Engineer: The target is a bacterial DUF5679 domain-containing protein: MTQQKPRPVPGVFKNVMVPIQLWLLGQGRCVGCGRDLGSGKSTPIKGVGQKIVCECGRVFIKEAKTNQYRRALLSEV

The starting antibody Fv, numbered sequentially along each chain, is: VH: EVQLVESGGGLVQPGGSLRLSCAASGYTLSNSVIHWVRQAPGKGLEWVARVIPGFGLTSYNQKFKGRFTLSVDNSKNTAYLQMNSLRAEDTAVYYCARDMLKWWGQGTLVTVSS VL: DIQMTQSPSSLSASVGDRVTITCRSSQSIDEGELANDLHWYQQKPGKAPKLLIYTTIILRSGVPSRFSGSGSGTDFTLTISSLQPEDFATYFCSQEEFLYITFGQGTKVEIK

Predicted complex (target, then binder):
């Protein structure tokens, strides 16, 4: 059963795509593939939290202070 | 072993329709992102569409203006690309690929010619 | 629409040379906040592309360490530090946003 979502128009509506990606992060989901980040490979980063590697290869940080996910910076991969 | 195998390519007349299949083995399709990417003979790569089957979330290259529809049958572990109103410029090898285009099938050739 | 422009379109080099391929995006690729990633692929004639580098800098497992990626914003680079005979191929960059993927036009690398 496929779930239909509004389709943003590329190149013009970055403001639509960013909220969708932030919503996925708020749900604990990979912004690229939608997988549960709780199932990702976790390793600690001193002073930051946990580095989470999704099965698809994307890298996230679960911040220790907030328990919220964000994309990793290049220095953190 | 992860494998993606495309099928359904062939010769079709302009204005015709064709359905491509991407059969996955070695993993469950619903646990990944599936893309279709095409390459016209001697040309570069062109992204066609993707689906996140677990969410049913699809995205399409707007160039195709709704002529192409991507779907998934999880019970058959297979993704489909329905192509309608085909044109000569749609002639290409069509690949399916997984996630960040890390695994690719062998491709299936679609030729649109009178 | 996002445009990805690679340069050069082709190049000839000798085994052992340092090779640099650039990719420019018409839109900035911001790290950290968005799933807006830059990837590099290698393709040999008659074969499907192979992922080399993802997220600008991360080498796919099994890819030789002579390959590296760098860049930020709109300008990105694939470097082959010492070209080998098996590196004769066409290379593509891509920008991957959550909903869209755009490829560069490709760079053909030929051995002199």
């Amino acid at each position: 059963m496929t779930q239909q979502k509004p389709r943003p128009v590329p190149g013009v509506f970055k403001n639509v795509m960013v909220p969708i990606q932030l919503w996925l992060l708020g749900q604990g989901r990979c912004v690229g593939c939608g997988r549960d980040l709780g199932s990702g490979k976790s390793t600690p980063i001193k002073g930051v939290g946990q580095k989470i590697v999704c099965e698809c290869g994307r890298v996230f940080i679960k911040e220790a202070k907030t328990n919220q996910y964000r994309r990793a910076l290049l220095s953190e991969v | 072993e992860v494998q993606l195998v495309e099928s359904g390519g062939g010769l079709v007349q302009p204005g015709g329709s064709l359905r491509l299949s991407c059969a996955a083995s070695g993993y469950t399709l619903s646990n990944s992102v599936i893309h279709w990417v095409r390459q016209a003979p001697g040309k570069g790569l062109e992204w066609v569409a993707r689906v996140i089957p677990g969410f049913g979330l699809t995205s399409y290259n707007q160039k195709f203006k709704g002529r192409f529809t991507l779907s998934v049958d999880n019970s058959k572990n297979t993704a489909y690309l329905q192509m309608n109103s085909l044109r000569a410029e749609d002639t290409a090898v069509y690949y399916c690929a997984r996630d960040m285009l890390k695994w690719w099938g062998q491709g299936t050739l679609v030729t649109v010619s009178s | 629409d996002i445009q990805m422009t690679q340069s050069p379109s082709s190049l000839s080099a000798s085994v052992g040379d340092r090779v640099t391929i650039t990719c420019r995006s018409s839109q900035s690729i911001d790290e950290g906040e968005l799933a807006n990633d830059l990837h590099w692929y290698q393709q040999k004639p008659g074969k499907a592309p192979k992922l080399l580098i993802y997220t600008t800098i991360i080498l796919r497992s099994g890819v030789p360490s002579r390959f590296s990626g760098s860049g930020s914003g709109t300008d990105f680079t694939l470097t082959i530090s010492s070209l080998q005979p098996e590196d004769f191929a066409t290379y593509f960059c891509s920008q991957e946003e959550f909903l869209y993927i755009t490829f560069g036009q490709g760079t053909k690398v030929e051995i002199k």

Analyst: None of these binders has been made or tested, so every structure and binding effect is a prediction.

Engineer: Heavy D99 in CDR-H3 forms a salt bridge with target R35 and packs against C56. Heavy S32 grazes R35, and light T55 grazes target R71 and L74. Would heavy S32->D + heavy D99->Y + light T55->R be an upgrade?

Analyst: No, a large predicted downgrade. No reliable pose emerges, so there are no new contacts to read. Losing the salt bridge may contribute, but the substitutions can't be separated.

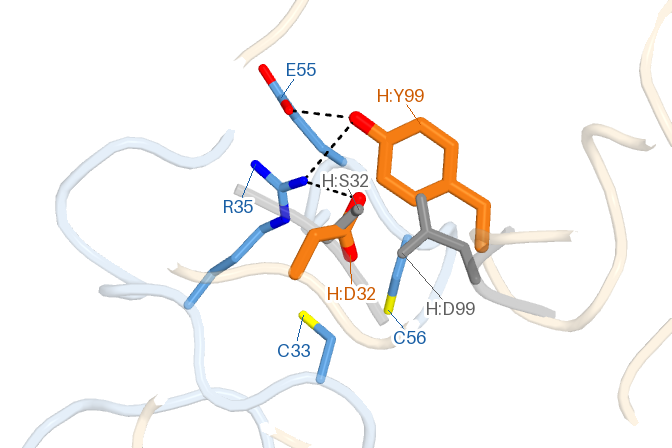
Heavy D99->Y and S32->D by target R35, E55 and C56, with old side chains gray, new ones orange and target residues blue. Only one of the repeated predictions is pictured each time, with dashes for its possible hydrogen bonds; the description keeps to bonds found in a majority of the models.

Engineer: Heavy M100 rests on target G57 and R58, light E31 on L74, and light L99 on P8 and M17. Does heavy M100->S + light E31->Y + light L99->W raise, lower or preserve binding?

Analyst: It preserves predicted binding. The pose shifts, with the tryptophan covering target M17, I20, Q21 and L24 and hydrogen-bonding to V31's backbone. The tyrosine meets target R7, while the serine only brushes C56 and R58. Gains and losses may cancel.

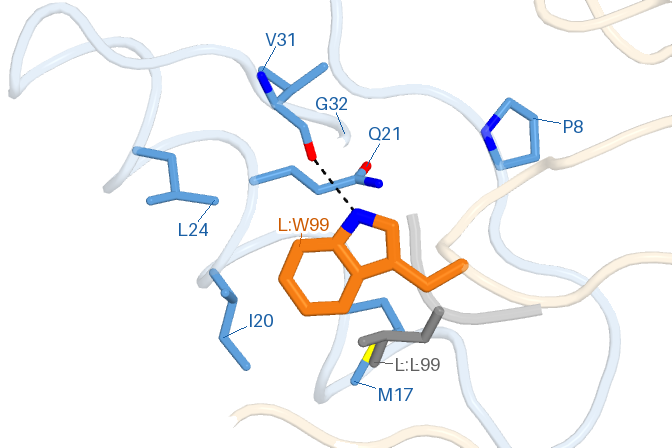
Light L99->W among target M17, I20, Q21, L24 and V31.

Engineer: In CDR-H2, heavy F55 packs against target L24, R29 and G34, while heavy G54 and L57 have no steady contact. If I introduce heavy G54->L + F55->V + L57->F, does binding go down?

Analyst: No, it goes up in the prediction, and this becomes the current lead. In a shifted pose, heavy L54 lies against target G34 and R35 and makes a backbone hydrogen bond to R29. Heavy V55 keeps target L24, and heavy F57 reaches M17. Spreading nonpolar contact along the loop probably helps, though the credit belongs to the set.

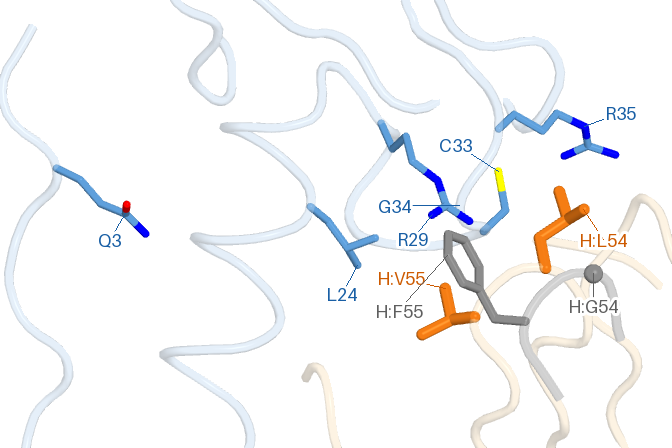
Heavy F55->V and G54->L beside target L24, R29, G34 and R35.

Engineer: Light E33 in CDR-L1 leans on target R71. Suppose someone swaps in light E33->L. Is that an upgrade?

Analyst: No, more of a wash in the model. The pose moves, and leucine only skims target V18, Q21 and R71. The glutamate's charge apparently adds little.

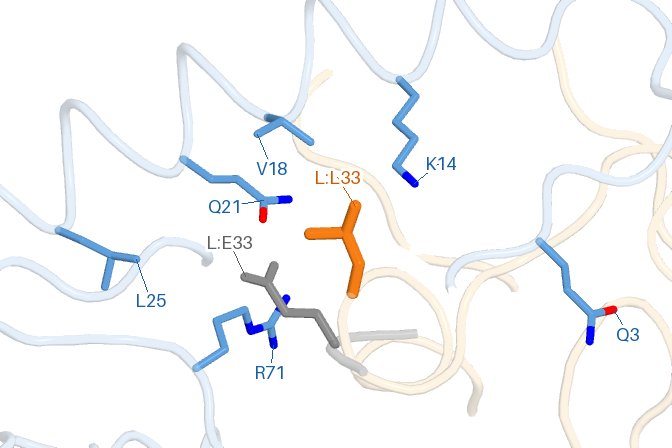
Light E33->L near target V18, Q21 and R71.

Engineer: Heavy L54 has that packing on target G34 and R35 and the bond to R29. What does heavy L54->I do to binding?

Analyst: It is predicted to preserve it. Isoleucine keeps the packing and loses the hydrogen bond, which suggests the bond is dispensable and either aliphatic shape fits.

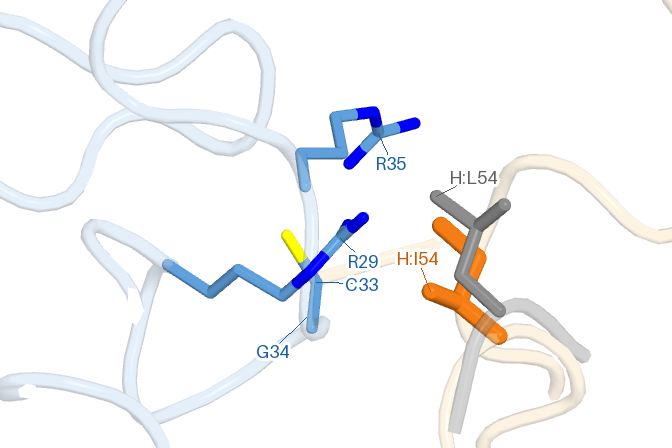
Heavy L54->I beside target R29, G34 and R35.

Engineer: Heavy V33 touches target C33, light E33 touches R71, and light I58 touches V77. With heavy V33->A + light E33->R + light I58->F, does binding drop?

Analyst: No, computed binding holds steady. The alanine and phenylalanine keep the same partners. As the pose adjusts, the arginine lies against target L73 and bonds backbone to backbone with L74. These positions seem to tolerate changes in size or charge.

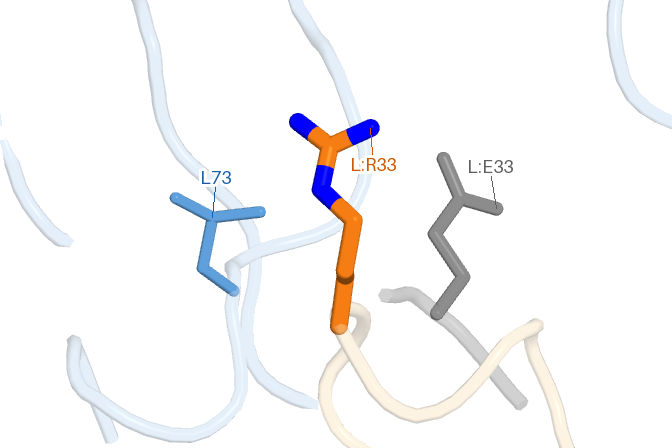
Light E33->R near target L73, with the old binder laid onto the new pose.

Engineer: Heavy I52 sits on target C33, heavy L54 on G34 and R35, and light T56 on L74. Would heavy I52->Y + heavy L54->H + light T56->L be an upgrade?

Analyst: No, a predicted downgrade. The tyrosine keeps target C33 and adds a hydrogen bond to V31's backbone, and the leucine keeps L74. But histidine only grazes target R29, and heavy V55 loses L24. Thinner CDR-H2 packing is a plausible cause.

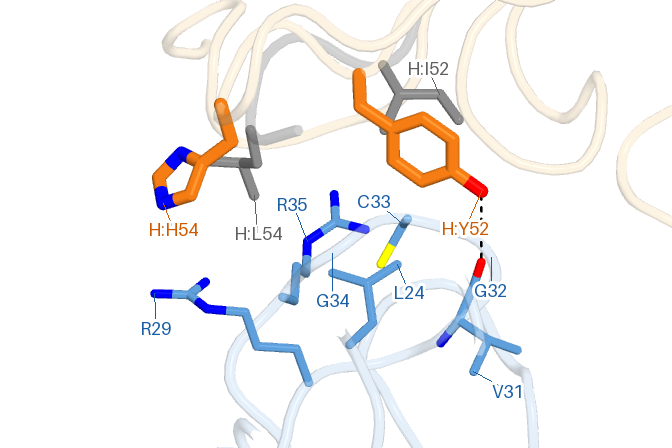
Heavy L54->H and I52->Y near target R29, V31, C33 and G34.

Engineer: Heavy D99 still pairs with target R35 and touches C56. Indicate whether heavy D99->G alone raises, lowers or preserves binding.

Analyst: It lowers predicted binding. Glycine makes no lasting contact, the pose shifts, and neighboring heavy R98 loses its salt bridge to target E55. The aspartate probably anchors the loop, and may offset the repulsion between heavy R98 and target R35.

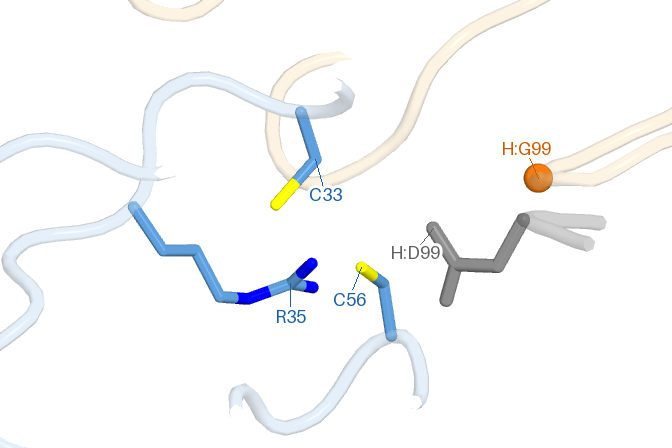
Heavy D99->G near target C33, R35 and C56.

Engineer: Light I57 contacts target V77, and light E96 forms a salt bridge with R58. If I introduce light I57->P + light E96->D + heavy D99->Y, replacing the partner of target R35, does binding go down?

Analyst: Yes, it drops in the model. The shorter acid still reaches target R58, but proline gives up V77 and just brushes L74. Tyrosine packs against target C33, E55 and C56, which likely can't replace the charge pair, though the proline may also cost something.

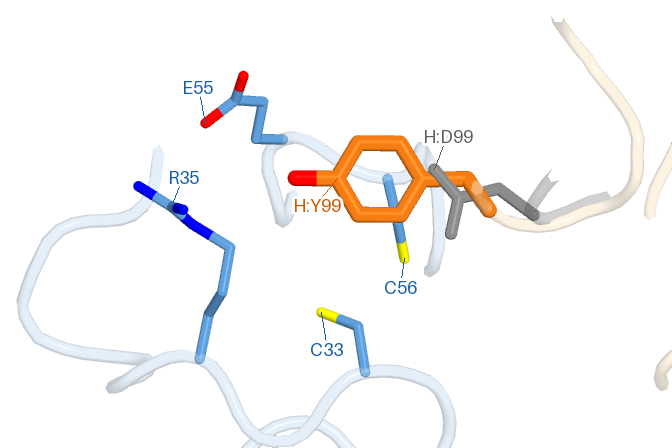
Heavy D99->Y among target C33, R35, E55 and C56.

Engineer: Suppose light E33, resting on target R71, gets the substitution E33->W. Is that an upgrade?

Analyst: No, the prediction is a wash. The pose shifts and the ring makes only glancing contact with target L22 and R71. There seems to be no pocket here to reward bulk.

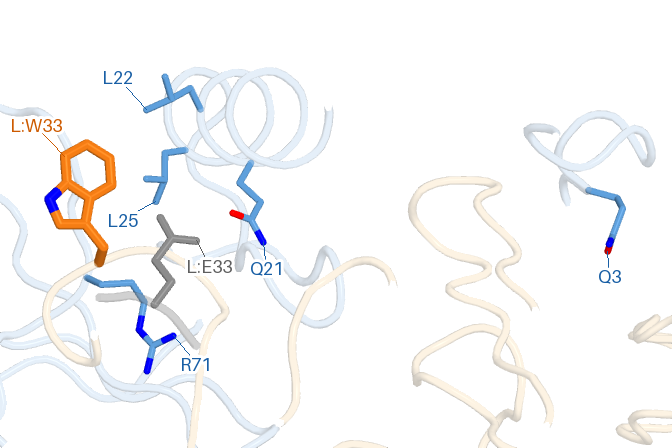
Light E33->W near target L22 and R71.

Engineer: Heavy S32 grazes target R35, heavy V33 packs against C33, and heavy F57 against M17. Does heavy S32->E + V33->T + F57->R raise, lower or preserve binding?

Analyst: It is expected to preserve it. The glutamate gains a salt bridge to target R35, threonine skims G32 and C33, and arginine lies on I20. In the shifted pose, heavy N31 loses its hydrogen bond to target R35 and heavy R98 its bridge to E55, perhaps canceling the gain.

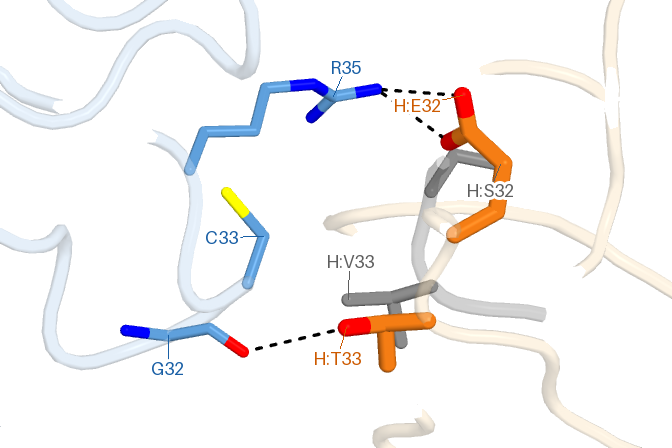
Heavy V33->T and S32->E beside target G32, C33 and R35.

Engineer: Heavy S32 and F57 have those same contacts, and light T56 touches target L74. Does binding fall with heavy S32->D + heavy F57->D + light T56->N?

Analyst: Yes, predicted binding falls sharply. Heavy D32 meets target C33 without bridging to R35, and heavy D57 lands on I20. The asparagine keeps target L74, but the pose shifts and heavy I52 loses C33. Short acids against nonpolar surface are probably costly, since they shed water without gaining a charged partner.

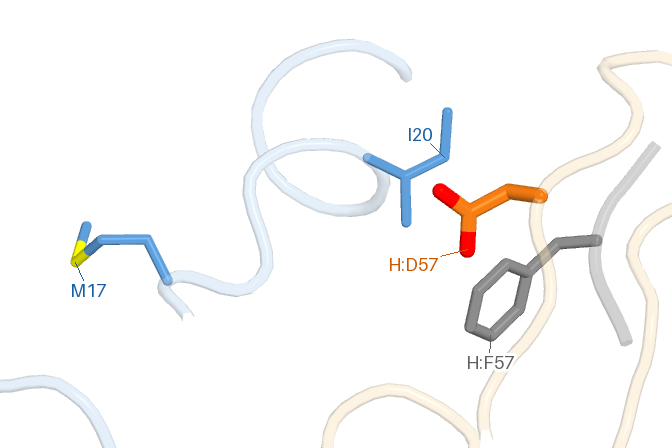
Heavy F57->D near target M17 and I20.

Engineer: Light Y54, in the framework, lies against target G57. Would light Y54->Q be an upgrade?

Analyst: No, it is modelled as about even. With a shift in pose, glutamine hydrogen-bonds to target G57's backbone, apparently a fair trade for the ring's packing.

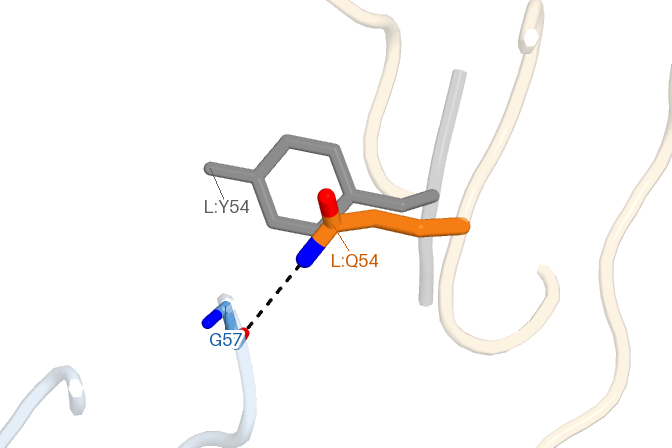
Light Y54->Q beside target G57.

Engineer: Light L34 in CDR-L1 has no steady target contact in the current lead. Indicate what light L34->G does to binding.

Analyst: It raises predicted binding, so this candidate becomes the current lead. Glycine makes no steady contact either, so direct contacts don't explain it. Its flexibility may let the loop settle differently. The pose shifts and heavy R50 no longer sits near the like-charged target R58, although that also happens in candidates that don't improve.

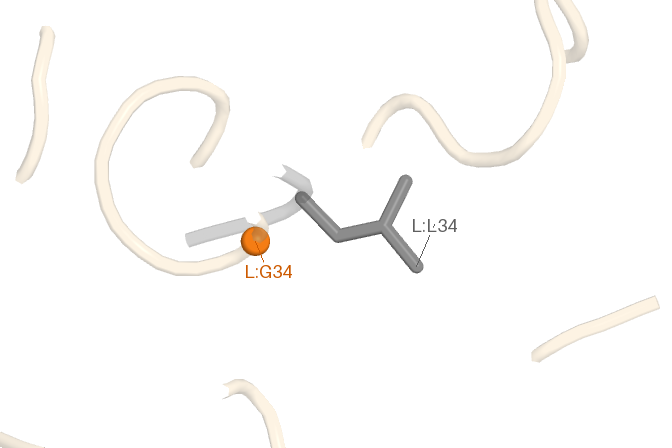
Light L34->G, with no target residue close enough to be drawn.

Engineer: Heavy I52 packs against target C33, heavy P53 has no stable contact, and heavy D99 bridges to R35. If I introduce heavy I52->Y + P53->L + D99->N, does binding go down?

Analyst: Yes, steeply, by the prediction. The pose moves, tyrosine trades target C33 for L24 and V31, and leucine finds no partner. Asparagine keeps target C56 but loses the salt bridge, again suggesting that charge matters. Removing the proline may also unsettle CDR-H2.

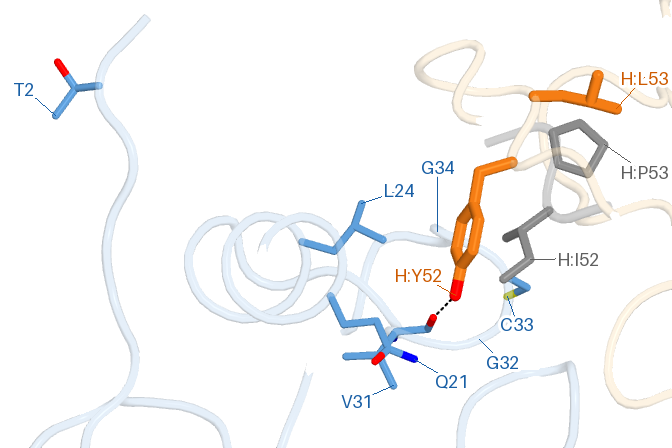
Heavy I52->Y and P53->L near target L24, V31 and C33.

Engineer: Heavy G56 has no steady contact, light I58 rests on target V77, and light L99 brushes M17, Q21 and V31. Is heavy G56->R + light I58->V + light L99->M an upgrade?

Analyst: No, a computed downgrade. Methionine packs against target M17, but arginine engages nothing and valine hardly reaches V77. As the pose shifts, light N36 loses its hydrogen bond to target A72's backbone. Weaker contact at that end of the target, or losing the loop glycine, could be responsible.

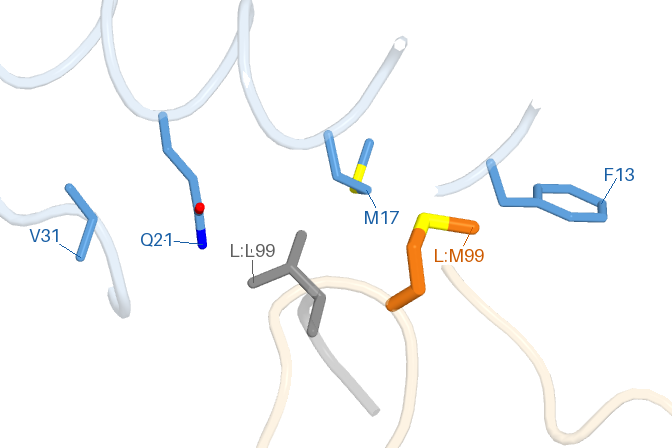
Light L99->M near target M17, Q21 and V31.

Engineer: Heavy I52, heavy D99 and light L99 have the contacts just described. Does heavy I52->N + heavy D99->S + light L99->I raise, lower or preserve binding?

Analyst: It lowers predicted binding greatly. Asparagine hydrogen-bonds to target C33's backbone and isoleucine packs against P8 and M17, but serine merely grazes C56. The bridges to target R35 and E55 vanish in the altered pose, as do light-chain contacts with A72 and L74. The new contacts probably can't make up for that.

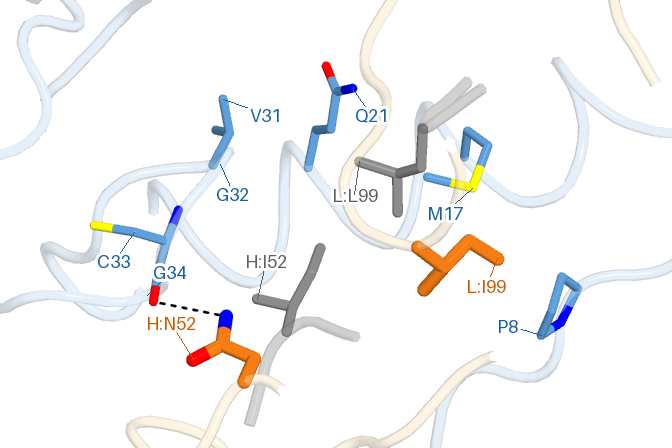
Heavy I52->N and light L99->I near target P8, M17 and C33.

Engineer: Which design comes out best, and what does this target want?

Analyst: The best carries heavy G54->L + F55->V + L57->F and light L34->G. It has a confidently modelled interface and is predicted to bind better than the start: VH: EVQLVESGGGLVQPGGSLRLSCAASGYTLSNSVIHWVRQAPGKGLEWVARVIPLVGFTSYNQKFKGRFTLSVDNSKNTAYLQMNSLRAEDTAVYYCARDMLKWWGQGTLVTVSS VL: DIQMTQSPSSLSASVGDRVTITCRSSQSIDEGEGANDLHWYQQKPGKAPKLLIYTTIILRSGVPSRFSGSGSGTDFTLTISSLQPEDFATYFCSQEEFLYITFGQGTKVEIK

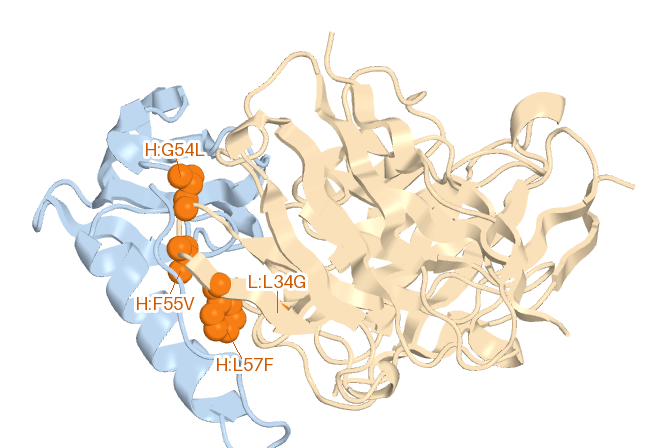
The final complex, target pale blue and binder pale orange, with side chains that differ from the start as orange spheres.

Analyst: The predictions favor acids facing the target's arginines: heavy D99 for R35, light D37 for R58 and R71, and light E96 for R58. The evidence is firmest for heavy D99, since every candidate replacing it does worse.

They also favor a nonpolar CDR-H2, with isoleucine at heavy 52 on target C33, leucine or isoleucine at 54 on G34 and R35, and heavy V55 and F57 on L24 and M17. Light F98 adds packing on target M17 and V18, and light T56, I57 and I58 cover L74 and V77. Glycine is preferred over leucine at light 34, while light 33 accepts varied side chains without gain.

Above all, they argue against removing the acid at heavy 99. Tyrosine or asparagine at heavy 52 and aspartate at heavy 32 or 57 also look unfavorable, though these appear only alongside other substitutions.